The target is the hemin receptor from Leptospira.

Target sequence: MALGNEEIELVRASFEKVYTNKDEVAALFYSKLFELEPSYKSLFKGDMNEQGRKLMLMLRTLVSGLGDLANLVPVIQDMGKRHVKYGVQSKDYDVVGAALLATLQQGLGAEFTPKLRGLWTDIYQIVAKTAIEGSQQ

Starting nanobody binder, numbered sequentially along the chain: QWQLVESGGGLVQAGGSLRLSCTASGFTFERTHFGWYRQTAGNEREWVAFIFGGRIIEYADSVKGRFTISRDNAKNTVYLQMNSLKPEDTAVYYCAANPLRGSRFSWGQGTPVTVSS

Predicted starting complex, target first:
């Protein structure tokens, strides 16, 4: 799957709208994640504000790198390796993806068009596949 | 290979109700997230409601309190109960499937709803 320049700009523009309220968006994401899978709460024992900041910075890095996905592969694989310690399995990435898309839907409302949902879904599938591959190295 | 079939549309007077159904085949239904969109003439499709895993439900502001989305995993069916209908709800309603692995975001063919004053 290849993203054209127009598609990349649509994703970046939508992310910038969400990033304006990054602390609230991060909190929303974790709220939705824990609603979908309450058992995940035990994996996040630290400062949730700091976790939210790290999440939003990681998303920013991913979105910024959409024009050269090869450079993102090692970063994503390393993320996958780090999550093995917490027992994260490939099925858990389905829950994370649902939480992300639900967060985008709420954050963007009507601006989360069918085209944007498809693009974010495609990007998420690449990220999840790459992270799973990294966890198996 | 994936099919979504909407039904339940029709003509109804303002203040009335309709229940839309969407039967899905070729999907791992319980792992797929579903929603409803609608389209009026000359406009792009707009989001109406979305259900994630049966636990998270989101509605567009224009339909909150009037519409209810639900799913029945045993019947591979998603529903949209539309109450207190207004002429502004007149549109073609589309069921959408959002699997996170294997398949891409998909649409049905739509079911028209007309709300007369």

Every structure and binding outcome described here is computed, not measured.

Trial 1. What does N98D, in the binder's CDR3, do to the starting design?

Prediction: The variant ranks lower. N98 hydrogen-bonds to target R117 and T121 and rests against R117. Aspartate keeps the T121 bond and forms a salt bridge with R117, but binder L100 loses contact with target D94. The new charge pair apparently does not repay the lost packing.

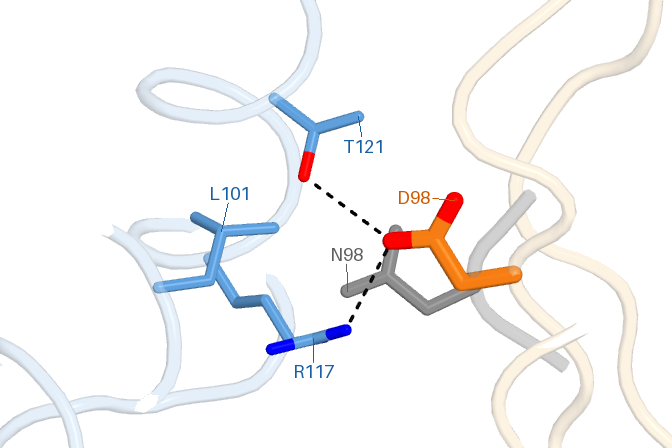
N98D near target L101, R117 and T121, with the old side chain gray, the new one orange and target residues blue. Dashes in these pictures mark polar contacts in a single prediction; a bond that most other predictions lack is treated as absent in the text.

Trial 2. How does the CDR3 substitution R101A fare?

Prediction: It scores far below the starting design. R101 lies against target D94 and forms a salt bridge with it. Alanine has neither the charge nor the reach to do so, which may be why no reliable binding pose emerges.

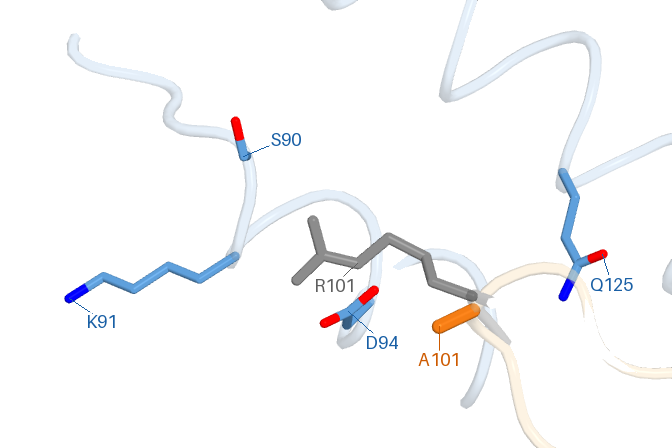
R101A with target S90, K91, D94 and Q125.

Trial 3. What follows from H33L in CDR1?

Prediction: Computed binding is much weaker than for the starting design. H33 sits against target A98, whereas the leucine variant cannot be placed with confidence. Despite that nonpolar neighbor, the position may need a polar side chain.

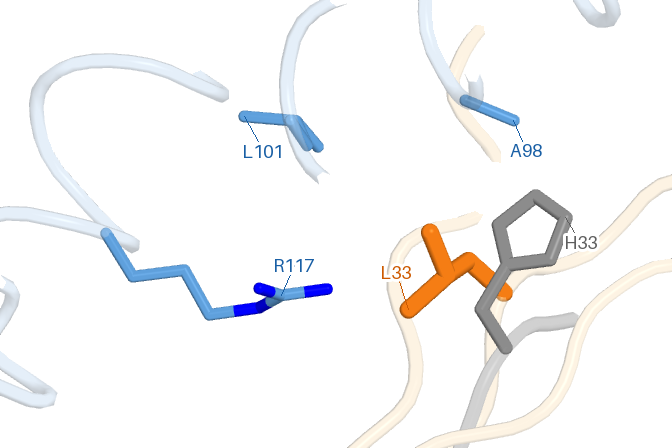
H33L with target A98, L101 and R117.

Trial 4. How does the complex respond to F105E in CDR3?

Prediction: The substitution is predicted to destabilize it. The F105 ring lies against target P114 and R117, and with glutamate the pose becomes uncertain. An acid could in principle pair with R117, but a broad nonpolar surface seems more useful here.

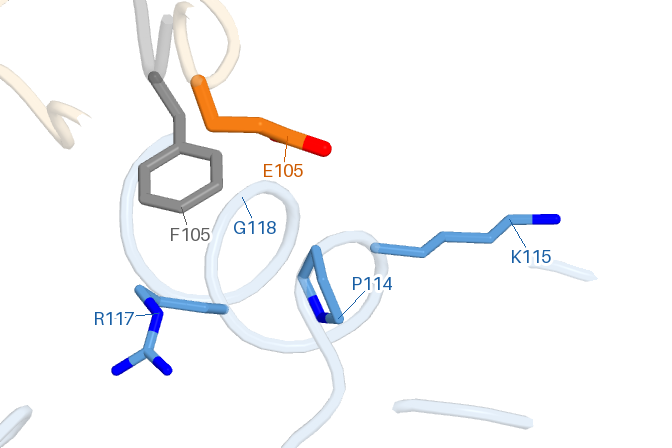
F105E beside target P114, K115, R117 and G118.

Trial 5. Where does F52I, in CDR2, rank?

Prediction: It ranks far lower than the starting design. F52 covers target L101, A102 and R117, while isoleucine yields no dependable pose. Both side chains are hydrophobic, so the ring's size and flat shape probably matter.

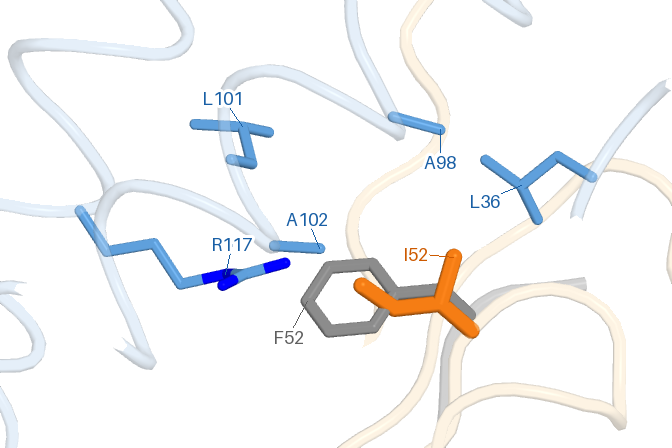
F52I among target L36, A98, L101, A102 and R117.

Trial 6. What is the effect of S103T in CDR3?

Prediction: The variant underperforms in silico, and the starting design remains the running best. The backbone hydrogen bond between S103 and target Q125 gives way to a glancing contact. Threonine's extra methyl group may shift how the loop lies.

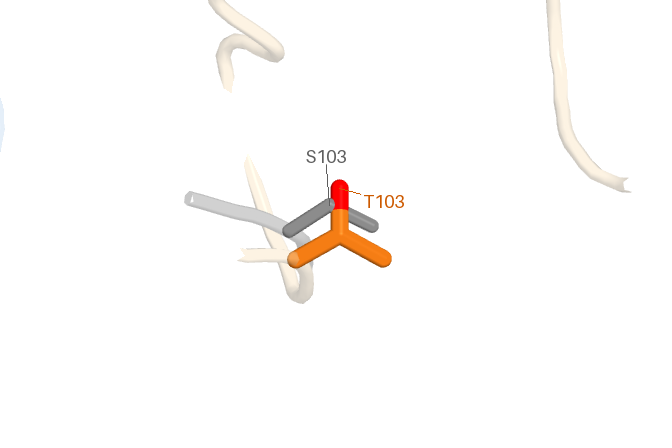
S103T, with no target residue close enough to be drawn.

Trial 7. What happens with H33E in CDR1?

Prediction: It scores above the starting design and is carried forward as the running best. Histidine's contact with target A98 is exchanged for a salt bridge from glutamate to target R117. Since leucine fares poorly at the same position, the gain likely comes from complementing the arginine's charge and not simply from removing histidine.

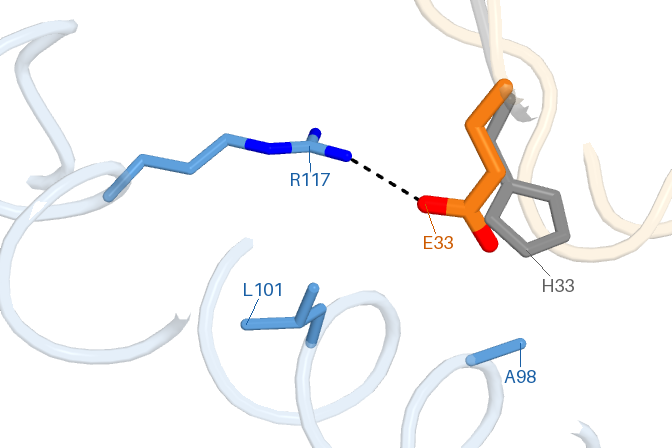
H33E with target A98, L101 and R117.

Trial 8. With E33 in place, what does G102R in CDR3 do?

Prediction: It is predicted to stabilize the complex, so the running best now carries H33E and G102R. Glycine only grazes target Q125, and arginine only grazes target T121. Next door, however, binder S103 now settles against target G118 and T121 and hydrogen-bonds to D122. Meanwhile binder F52 leaves target R117, binder N98 loses its hydrogen bond to target T121, and binder L100 leaves target A98. The benefit looks indirect, perhaps because replacing a flexible glycine favors a different loop shape.

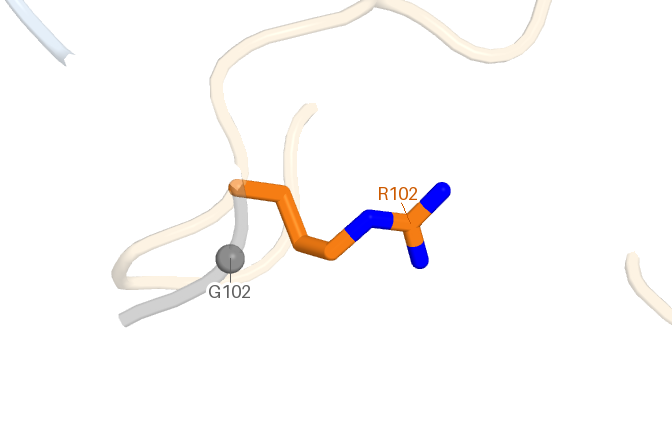
G102R, with no target residue near enough to be shown.

Trial 9. How does G53R in CDR2 compare with the running best?

Prediction: It ranks far lower. Glycine brushes target L36 and A98, and arginine makes equally faint contact with D94 and A98. Binder R101 loses its salt bridge to target D94, and binder F52 trades target Q105 for R117. Binder I56 gains contact with target A102, and binder L100 a backbone hydrogen bond to target Q125, but these do not compensate. A second arginine near D94 may disturb the existing pair.

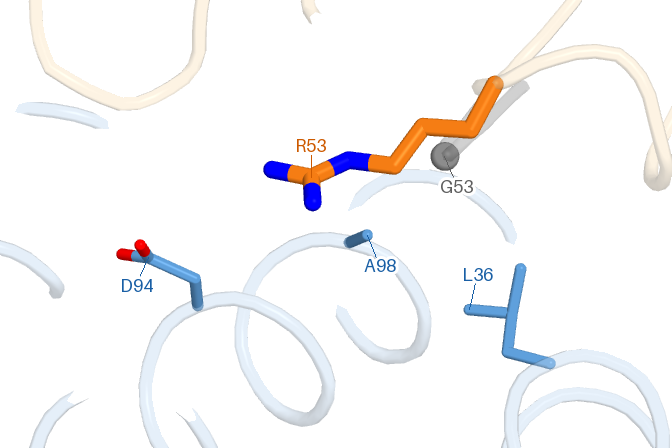
G53R near target L36, D94 and A98.

Trial 10. What does R101A do now that its CDR3 neighbor is R102?

Prediction: Modelled binding is much weaker than for the running best. R101 pairs with target D94 and leans on Q125, whereas alanine sits against target G97 and L101. Binder S103 also loses its hold on target G118, T121 and D122. Binder F50 gains contact with target Q105 and binder R104 a salt bridge to target D122, yet neither appears to replace R101 as an anchor.

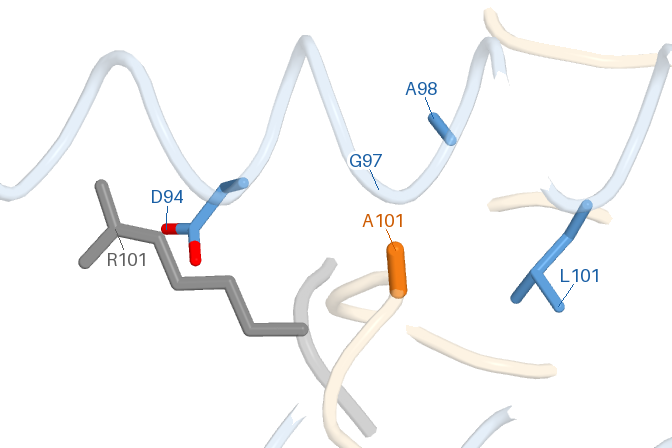
R101A with target D94, G97, A98 and L101, the old binder laid onto the new pose.

Trial 11. How does I56N in CDR2 turn out?

Prediction: The variant scores far below the running best. I56 nestles against target K32, E35 and L36, and the asparagine variant has no trustworthy pose. Asparagine is similar in size but polar, which suggests that this patch favors nonpolar contact with the leucine and the carbon stems of the charged residues.

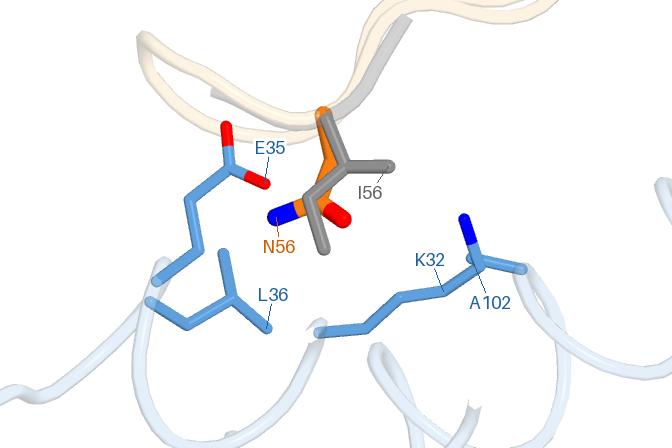
I56N laid onto the earlier design's pose, with target K32, E35, L36 and A102.

Trial 12. What comes of F52V in CDR2?

Prediction: It underperforms the running best in silico by a wide margin. F52 spans target L101, A102 and Q105, while valine meets target L36 instead. Binder F50 picks up target A102, binder P99 gains contact with target R117 and a backbone hydrogen bond to T121, and binder S103 slips off T121. As with isoleucine, a smaller branched side chain seems unable to stand in for the ring.

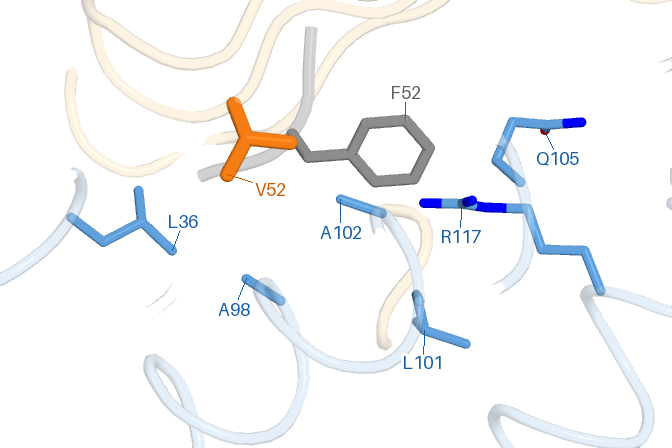
F52V among target L36, A98, L101, A102, Q105 and R117.

Trial 13. Does R55Y in CDR2 change the ranking?

Prediction: Yes, it ranks far lower than the running best. R55 hydrogen-bonds to the backbone of target E35, and with tyrosine the binder's placement is uncertain. A rigid ring may be unable to position a donor where flexible arginine can.

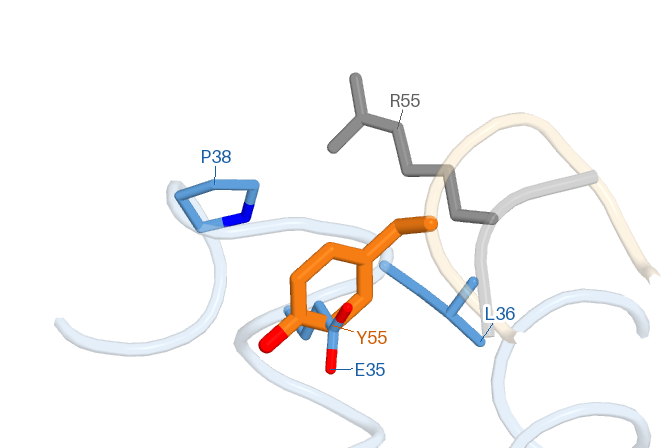
R55Y laid onto the earlier design's pose, with target E35, L36 and P38.

Trial 14. What does I56E do in CDR2?

Prediction: It is predicted to destabilize the complex greatly. No convincing pose replaces the fit of isoleucine against target K32, E35 and L36. Glutamate might pair with K32, but it also sacrifices nonpolar surface and could repel E35.

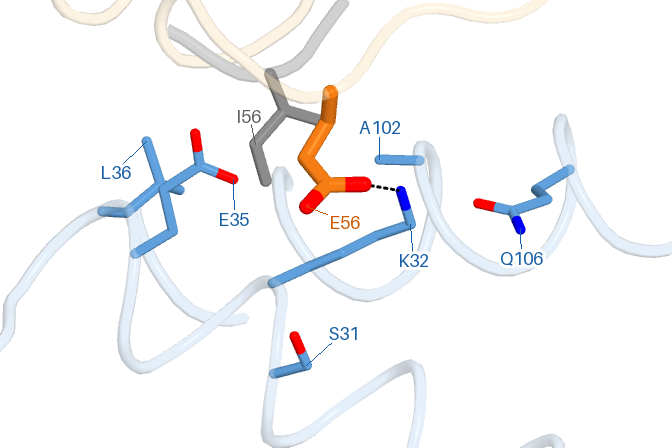
I56E with target S31, K32, E35, L36, A102 and Q106.

Trial 15. And the opposite charge at that position, I56R?

Prediction: It scores far below the running best. The contacts with target K32, E35 and L36 again give way to an unresolved pose. With neutral polar, acidic and basic replacements all disfavored, the likeliest need is a compact hydrophobic side chain.

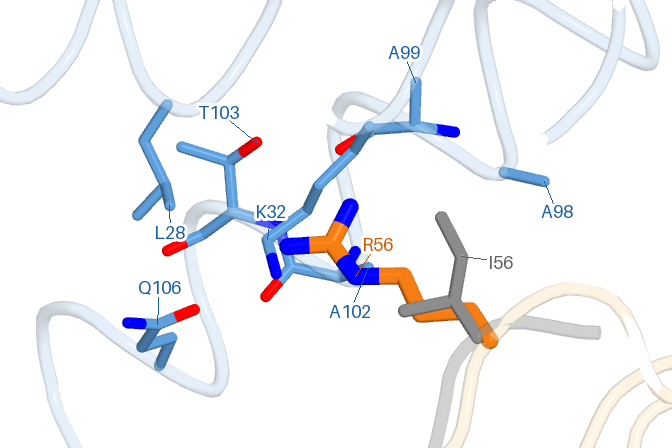
I56R laid onto the earlier design's pose, with target residues including L28, K32, A102 and Q106.

Trial 16. How does the design take S103Y in CDR3?

Prediction: Expected binding is much weaker. In the running best, S103 fits against target G118 and T121 and hydrogen-bonds to D122. The tyrosine variant cannot be positioned reliably. Tyrosine, like threonine, retains a hydroxyl, so added bulk is the probable difficulty.

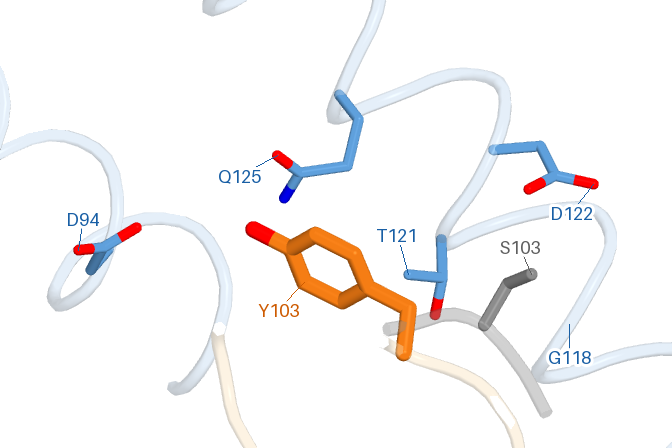
S103Y laid onto the earlier design's pose, with target D94, G118, T121, D122 and Q125.

Trial 17. Where does R101T in CDR3 land?

Prediction: It ranks far lower than the running best. Threonine cannot reproduce arginine's salt bridge to target D94 and may be too short to reach Q125, and no clear pose is found. Together with both alanine trials, this points to a need for length and positive charge.

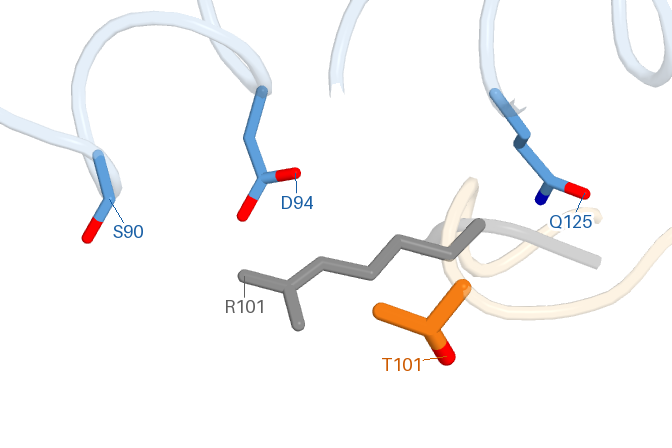
R101T with target S90, D94 and Q125.

Trial 18. What is the result of R55L in CDR2?

Prediction: The variant heavily underperforms the running best in silico. Arginine's hydrogen bond to the backbone of target E35 is reduced to a faint touch, and binder I56 also loses contact with E35. The leucine and tyrosine results suggest that R55 helps hold this part of CDR2 against the target.

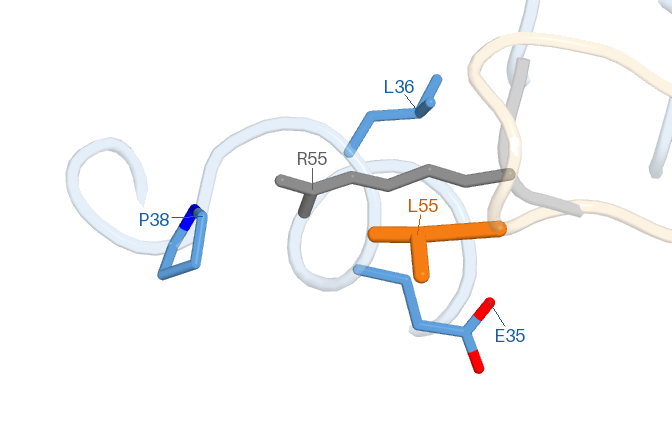
R55L with target E35, L36 and P38.

The best design overall carries H33E and G102R. It ranks far higher than the starting design, and its interface is predicted with moderate confidence.

Final sequence: QWQLVESGGGLVQAGGSLRLSCTASGFTFERTEFGWYRQTAGNEREWVAFIFGGRIIEYADSVKGRFTISRDNAKNTVYLQMNSLKPEDTAVYYCAANPLRRSRFSWGQGTPVTVSS

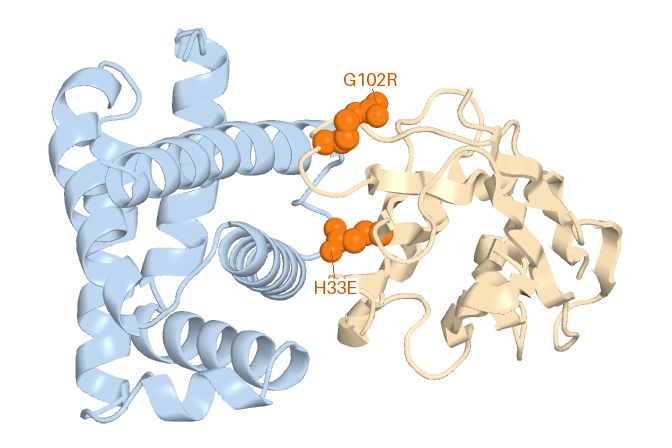
The whole final complex, with the target pale blue, the binder pale orange and the side chains changed by H33E and G102R as orange spheres.

Against this target, the predictions favor two well-placed charge pairs: binder E33 with target R117, and binder R101 with target D94. Placement matters, since an acid at binder position 98 also pairs with R117 yet ranks lower. They also favor arginine at binder position 55, bonding to the backbone of target E35.

For packing, the preferred binder residues are aromatic F52 over target L101, A102 and Q105, hydrophobic I56 against target K32, E35 and L36, and F105 on target P114 and R117. In CDR3, small S103 suits target G118, T121 and D122, apparently helped by arginine in place of glycine at binder position 102. Binder Y37, W47, F50, E58, L100 and W107 also line the modelled interface, but no trial tests them.

The predictions argue against shortening binder R101, shrinking F52, putting polar or charged side chains at 56, enlarging S103, or exchanging R55 for leucine or tyrosine. They likewise disfavor leucine at binder position 33, arginine at 53 and glutamate at 105.